How does a small helical protein grip a surface made mostly of loops? This site on an aldose 1-epimerase from Caulobacterales offered an acidic patch, a few hydrophobic and aromatic side chains, and backbone groups that would have to trade water for new partners.

Target sequence: MVAIEKGGARLVFAPEVGGAVAAFTVDGREVLRPTAPQVDDALLTANFPLVSFCNRIPNGRFEWRGTSVTLPPNLEGHPHPLHGQGWRMPWAVEAIETDRALLVFEHPAGDWPWAYRAEQAFTLSETGFRVTLTVINTGEEDMPAGLGFHPYFPARPGERLAAQNDGVWLIDEDVLPTVRHAGRWGPDWAVGAPVAGHALIDHCYTGWNQRAVLSAPGRPDTVITASPDCAWLHVYAPPGEGYYCVEPCASRPNPFGEGETGMVTLCPGERRSIWMEIATG

Starting 70-residue minibinder: MKIEFTKPERKVLYHFLNVFMQDYVLTVEDVEKIKKKAYELQQKKDKKYEEYTEEELEEMYEEIKKEIGL

The predicted pose of the binder on its target:
């Protein structure tokens, strides 16, 4: 693991584990969920990148410009591959300084038939960090590209989430999106709601305005902001766990489905970037 | 005893979970009660989700709501 620091802020990386963030603390307070020293699974880390798509592709099958693509499952016991390639692969530390770092991942063409380079550029302030996630088409054909982030937060006593939205993608028994529900469904994040005490939330909210506030009694708020094309916010609030996820995403679950998905086409040499900023007082 | 849902039975269950969450924030206990009652009602009808009429689903919804005290 490697780290960067500025004032009382410390950001720790586990690059070989999906390019993950392992910890983020400010004045010794855990802002993200802490990671065990010998972590070997990105799902147990504090944040990992979503590249080249977010969430599940049904049965790993899609059509792209007349070509059929099939991706293998990438989570044991689950038939729908999710979150792209970066989170399952080691990333290299290309540059590191006191208060910034650059992690890189080179993807050769394979089951995902397009070659690309992905970059995570981290900058640290005394109260927060920003990560910019970039995907660059390094192949000779156009490719589809979606991006997102998967941060994990401690579910502290009295923890609340406030995040604007205009609806939610409902899910079926396989956790695949079905239909979009307009308005409030389940916890009312738009006015703020407890993250605990309710049934599982594992849902993609629409119409997000790129700002979410996490709060708990007696602690400074944590504020998540993101770049403008992060129009989706995925919330994972499993009952009885000590954590939850608030995930800025520039594409939605079933990223090759009908309607607006947030996936973009990159010609050779083109790139797409998004950023997320996590700050606390 | 754990209830083992077939794939068609899970579709019916998820219909009710989705509809209840429009009006309620369900607890884990609420979900377990919904699962149990939804399973019982499905055993009486022996249908796939697509074979239920809207009226039948509405009747089942009200029976479940009554049973769980919502």
């Amino acid at each position: 693991m490697v780290a960067i620091e500025k004032g009382g802020a410390r950001l720790v990386f586990a690059p070989e584990v999906g390019g993950a963030v392992a910890a983020f603390t400010v004045d010794g307070r855990e802002v993200l969920r802490p990671t065990a020293p010998q972590v070997d699974d990105a799902l147990l880390t504090a944040n990992f990148p979503l590249v080249s798509f977010c969430n599940r592709i049904p049965n790993g099958r899609f059509e792209w410009r007349g070509t059929s693509v099939t991706l293998p499952p990438n989570l044991e016991g689950h038939p729908h591959p999710l979150h792209g390639q970066g989170w399952r692969m080691p990333w290299a530390v290309e540059a590191i300084e006191t208060d910034r770092a650059l992690l890189v991942f080179e993807h050769p063409a394979g089951d995902w038939p397009w070659a690309y380079r992905a970059e995570q550029a981290f900058t640290l302030s005394e109260t927060g960090f920003r990560v910019t996630l970039t995907v660059i088409n390094t192949g000779e054909e156009d490719m589809p590209a979606g991006l997102g982030f998967h941060p994990y937060f401690p579910a502290r006593p009295g923890e609340r989430l406030a995040a604007q939205n205009d609806g939610v993608w409902l899910i079926d028994e396989d956790v695949l999106p079905t239909v979009r529900h307009a308005g409030r469904w389940g916890p009312d994040w738009a006015v703020g709601a407890p993250v605990a005490g309710h049934a599982l939330i594992d849902h993609c909210y629409t119409g997000w305005n790129q700002r979410a506030v996490l709060s708990a009694p007696g602690r400074p708020d944590t504020v998540i902001t993101a770049s403008p094309d992060c129009a989706w916010l995925h919330v994972y609030a499993p009952p009885g766990e000590g954590y939850y996820c608030v995930e800025p995403c520039a594409s939605r679950p079933n990223p090759f489905g009908e309607g607006e998905t947030g996936m973009v086409t990159l010609c050779p040499g083109e790139r797409r970037s998004i950023w997320m900023e996590i700050a606390t007082g | 005893m754990k209830i083992e849902f077939t794939k068609p039975e899970r579709k019916v269950l998820y219909h009710f979970l989705n509809v209840f969450m429009q009006d309620y924030v369900l607890t884990v206990e609420d979900v377990e009660k919904i699962k149990k009652k939804a399973y019982e009602l499905q055993q009486k009808k022996d249908k796939k989700y697509e074979e239920y009429t809207e009226e039948e689903l509405e009747e089942m919804y009200e029976e479940i709501k009554k049973e769980i005290g919502l």

Every structure and binding effect here came from computation, not from measurement. Each mutant was built from the best design so far, the incumbent, and compared with it.

In the starting model, the binder's first helix ran from the target's acidic D172–D174 loop past L170 and H181 to R184–G186. The binder's following loop met target P187, H198 and A199, and its second helix reached P239.

## Mutant 1: M21G

M21G gave a large predicted loss. The first-helix methionine had rested against target W185 and G186, with a backbone hydrogen bond to G186. Glycine removes that side chain and loosens helices, but the mutant could not be placed reliably, so the cause was uncertain.

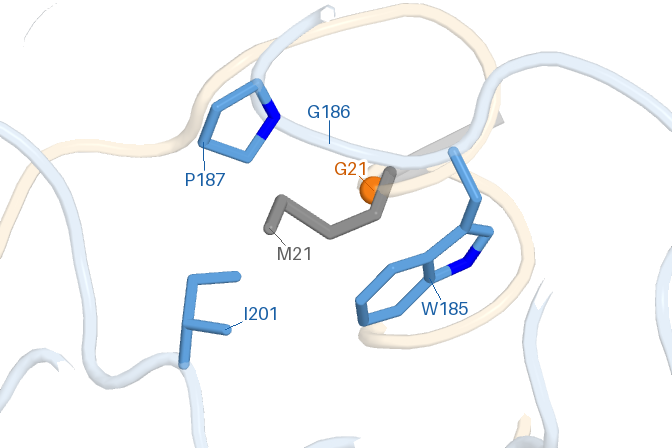
M21G overlaid on the earlier pose near target W185, G186, P187 and I201, with the old side chain gray, the new residue orange and the target blue. These views use one predicted model apiece and draw its polar contacts as dashes; the text counts only contacts that most of the models share.

## Mutant 2: Y24N

Y24N was predicted to bind worse. This loop tyrosine had only grazed target R184 and G186, too little to explain why the mutant had no dependable binding mode.

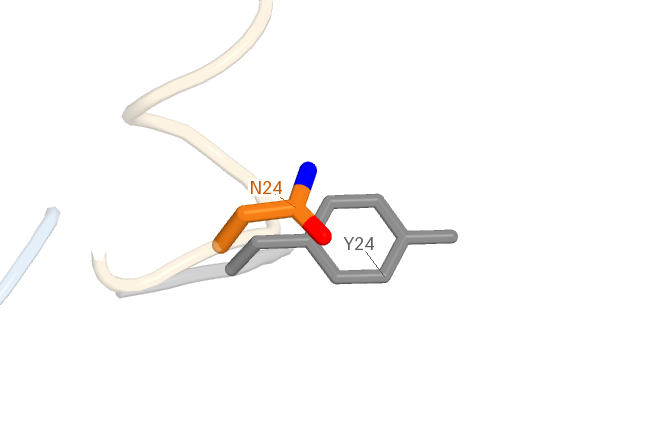
Y24N, with no target residue close enough to draw.

## Mutant 3: K7P

K7P was predicted to destabilize the complex severely. In the first helix, K7 had formed salt bridges with target E173 and D174. Proline has no charge and restricts the backbone, either of which might explain the uncertain placement that resulted.

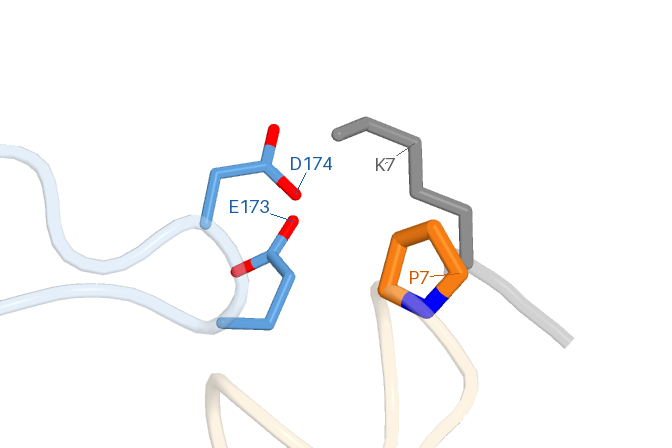
K7P overlaid on the earlier pose, beside target E173 and D174.

## Mutant 4: Q22Y, L26F, T27V

Together, Q22Y, L26F and T27V brought a large predicted loss. Q22, in the first helix, had touched target H181 and hydrogen-bonded through its backbone to R184. In the loop, L26 had a backbone bond to target A199, and T27 skimmed G197–A199. No credible complex emerged, and no single mutation could be blamed.

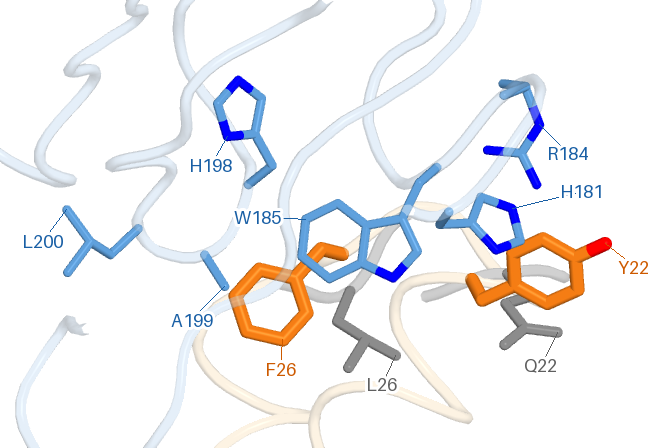
Q22Y and L26F overlaid on the earlier pose, with target H181, R184, W185 and H198–L200.

## Mutant 5: K35E

K35E was predicted to be helpful and became the incumbent. Neither residue at this second-helix position kept in touch with the target, so contacts did not explain the gain. The charge reversal may have acted within the binder.

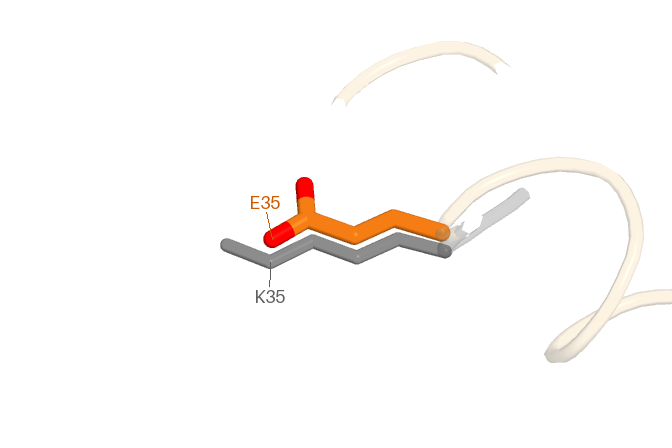
K35E, with no target residue within drawing range.

## Mutant 6: Q22H

Q22H was predicted to bind much worse. Histidine lay against target H181 and W185, as glutamine had in the incumbent, but the backbone bond to R184 disappeared. Binder V25 also lost touch with target G186. The rigid ring may have nudged the helix end and loop out of register.

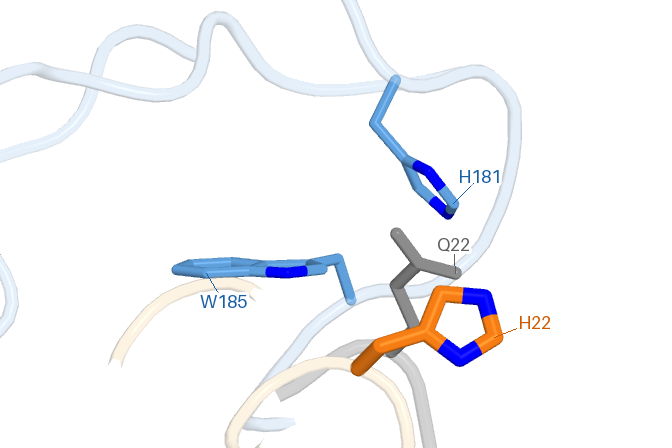
Q22H beside target H181 and W185.

## Mutant 7: T27N

T27N was predicted to be very harmful. Both residues merely brushed target G197–A199, leaving the loss unexplained by contacts. Threonine often caps the start of a helix, and it may have set the local shape better here.

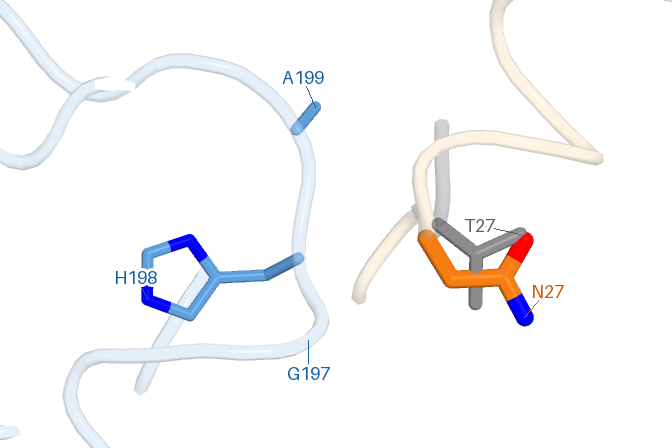
T27N beside target G197, H198 and A199.

## Mutant 8: K7E, N18L, L26F

Combining K7E, N18L and L26F was predicted to destabilize the complex greatly. K7E put a negative charge where lysine had paired with target D174. Midway along the first helix, N18 had touched target L170 and hydrogen-bonded to the I171 backbone, which a leucine side chain cannot do. L26F enlarged the residue bonded to target A199. With no trustworthy model, these suspects could not be separated.

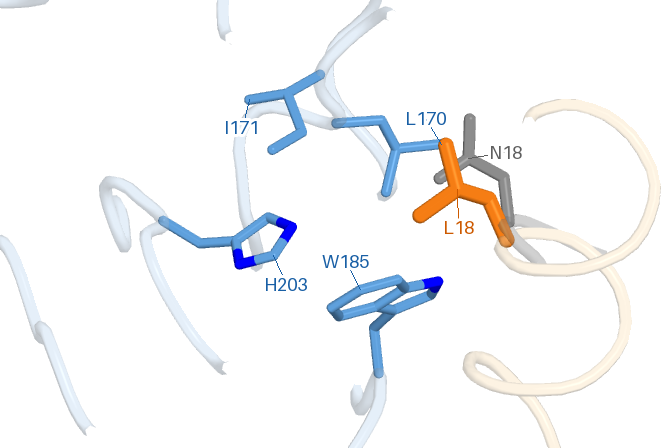
N18L overlaid on the earlier pose, among target L170, I171, W185 and H203.

## Mutant 9: M21G with E35 present

This time M21G gave a predicted gain and became the incumbent. Glycine gave up methionine's side-chain contact with target W185 and G186 but kept the backbone bond to G186, suggesting that the bond mattered more. Only K35E distinguished this from mutant 1, and the contacts did not explain the reversal.

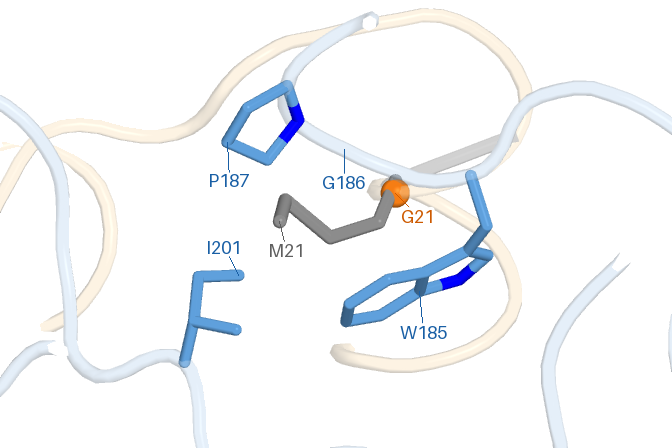
M21G near target W185, G186, P187 and I201.

## Mutant 10: R10Y

A large predicted loss followed R10Y. The first-helix arginine had leaned against target E173, and the mutant had no well-defined placement. A neutral aromatic ring probably suited the acidic loop less than a flexible, positive side chain.

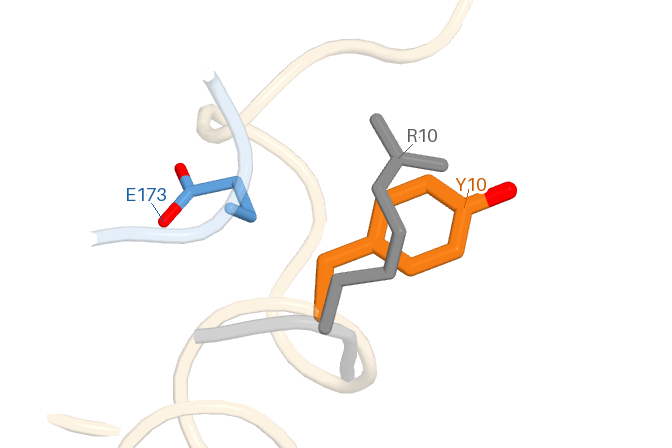
R10Y overlaid on the earlier pose, beside target E173.

## Mutant 11: K11W, D23E, V25A

The mutant carrying K11W, D23E and V25A was predicted to bind far worse. In the first helix, K11 had touched target E173 and D23 had been marginally near R184. Loop residue V25 had nestled against target G186, P187 and H198. Losing the charge at 11 or the hydrophobic bulk at 25 could have hurt, but the model was unreliable and neither was tested alone.

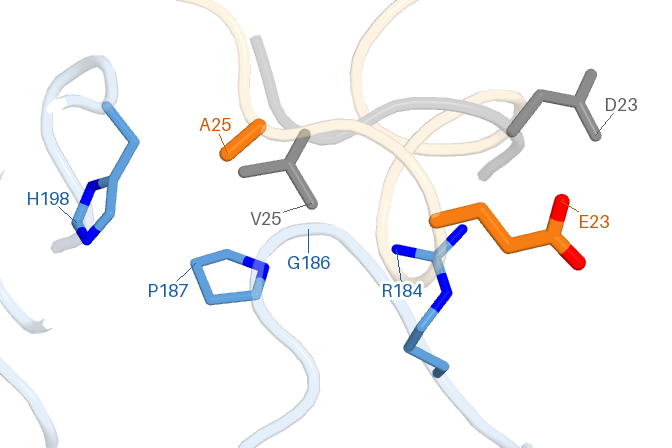
V25A and D23E overlaid on the earlier pose, with target R184, G186, P187 and H198.

## Mutant 12: Y14F

Y14F was predicted to be harmless but no improvement, so Y14 stayed. Both rings lay against target I171, D172 and E173 from the first helix, suggesting that the hydroxyl added little.

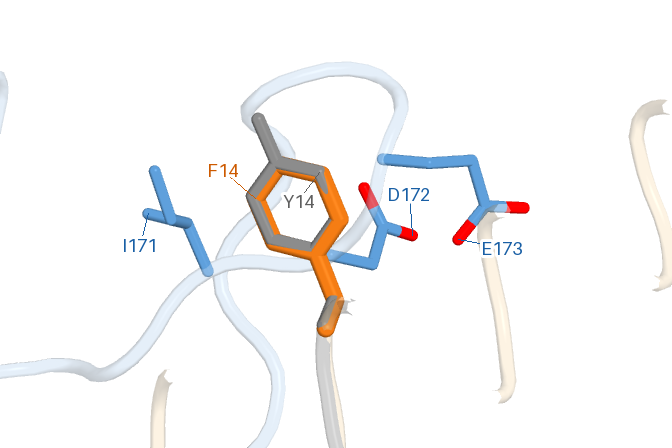
Y14F against target I171, D172 and E173.

## Mutant 13: R10K, Q22A, Y24N

R10K, Q22A and Y24N together were predicted to stabilize the complex, and all were carried forward. K10 kept the positive charge and the contact with target E173. A22 lost contact with target H181 but retained the backbone bond to R184, while N24 stayed peripheral. Binder K7 gained contact with target E173. No one mutation could take the credit, and Y24N alone had been a predicted loss in the starting design.

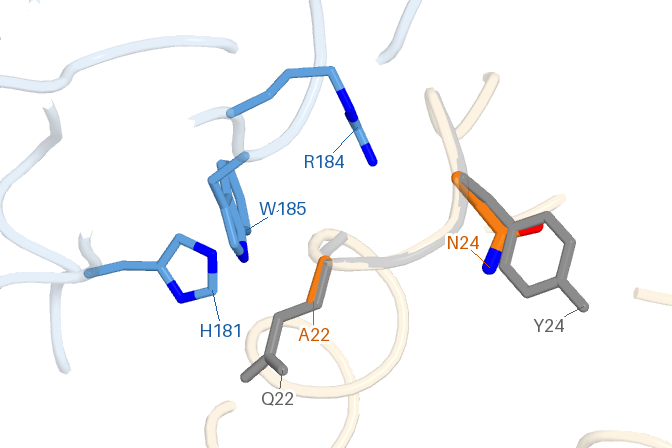
Q22A and Y24N, with target H181, R184 and W185.

## Mutant 14: G21V

G21V was predicted to be strongly harmful. Glycine had made a backbone bond to target G186, whereas the valine mutant found no convincing fit. Branching next to the backbone may have obstructed an approach that glycine and flexible methionine could allow.

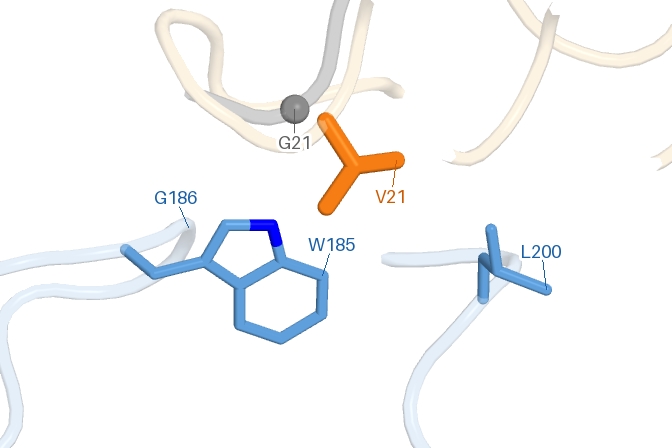
G21V overlaid on the earlier pose, near target W185, G186 and L200.

## Mutant 15: G21N

G21N produced a predicted loss. Asparagine kept the bond to target G186 and added contact with W185, so no missing interaction accounted for it. Partly burying a polar amide may have cost more than the contact returned.

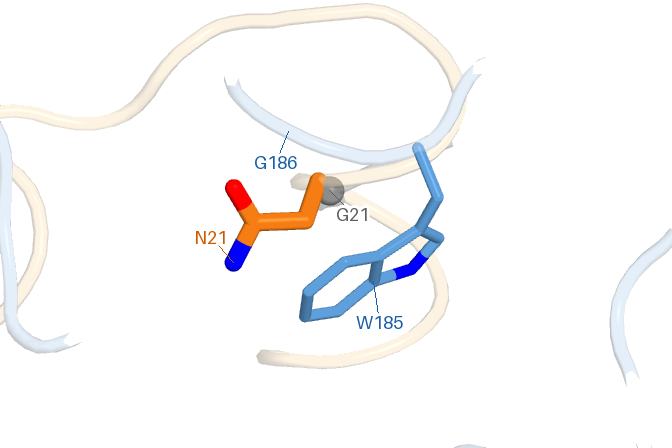
G21N beside target W185 and G186.

## Mutant 16: N18Y

N18Y was predicted to bind worse. Tyrosine kept the contact with target L170 and the backbone bond to W185, and its ring reached H181 and W185. However, the hydrogen bond to the target's I171 backbone vanished, binder K11 left E173, and binder Y14 left I171. The larger ring probably displaced the helix.

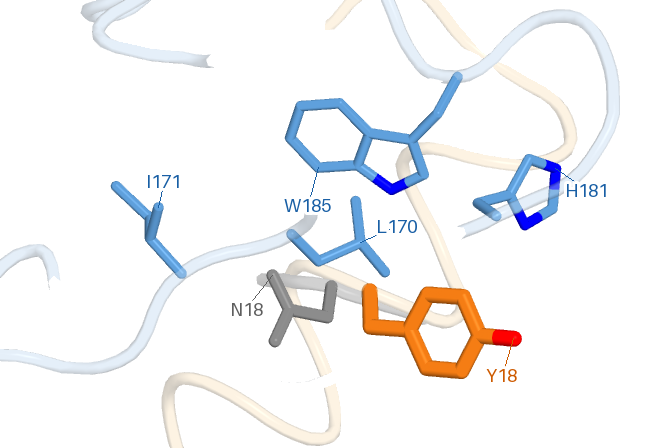
N18Y among target L170, I171, H181 and W185.

## What the target wants

The best design was mutant 13, carrying R10K, M21G, Q22A, Y24N and K35E. It had a confidently modelled interface and a large predicted gain over the start.

Final sequence: MKIEFTKPEKKVLYHFLNVFGADNVLTVEDVEKIEKKAYELQQKKDKKYEEYTEEELEEMYEEIKKEIGL

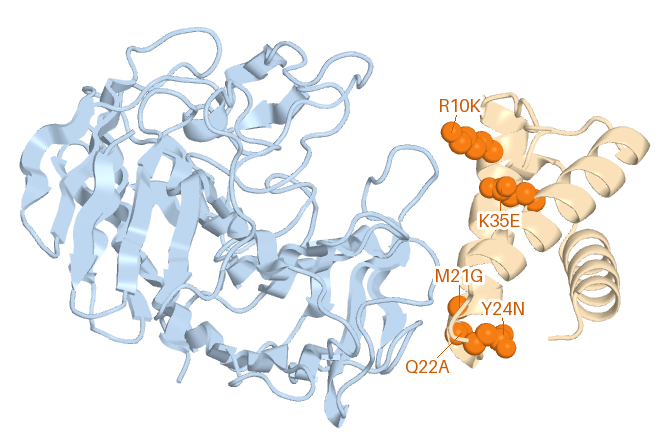
The final complex, with the target pale blue, the binder pale orange and side chains differing from the start as orange spheres.

The predictions favored positive, flexible side chains at binder positions 7 and 10, facing target E173 and D174, with K11 alongside. They accepted either tyrosine or phenylalanine at 14, and preferred asparagine to tyrosine at 18, where it could bond to the target's I171 backbone.

Much of the remaining modelled interface used the binder's backbone: 18 to target W185, 21 to G186, 22 to R184 and 26 to A199. Glycine at 21, once E35 was present, and alanine at 22, as part of a combination, were compatible with those bonds. Binder V25 and V28 supplied hydrophobic contact with target P187 and P239, though neither was varied alone.

The predictions favored keeping T27 and E35, and avoiding proline at 7, aromatic rings at 10, 18 and 22, and valine or asparagine at 21. Here, preserving backbone hydrogen bonds appeared to be worth more than adding side-chain bulk.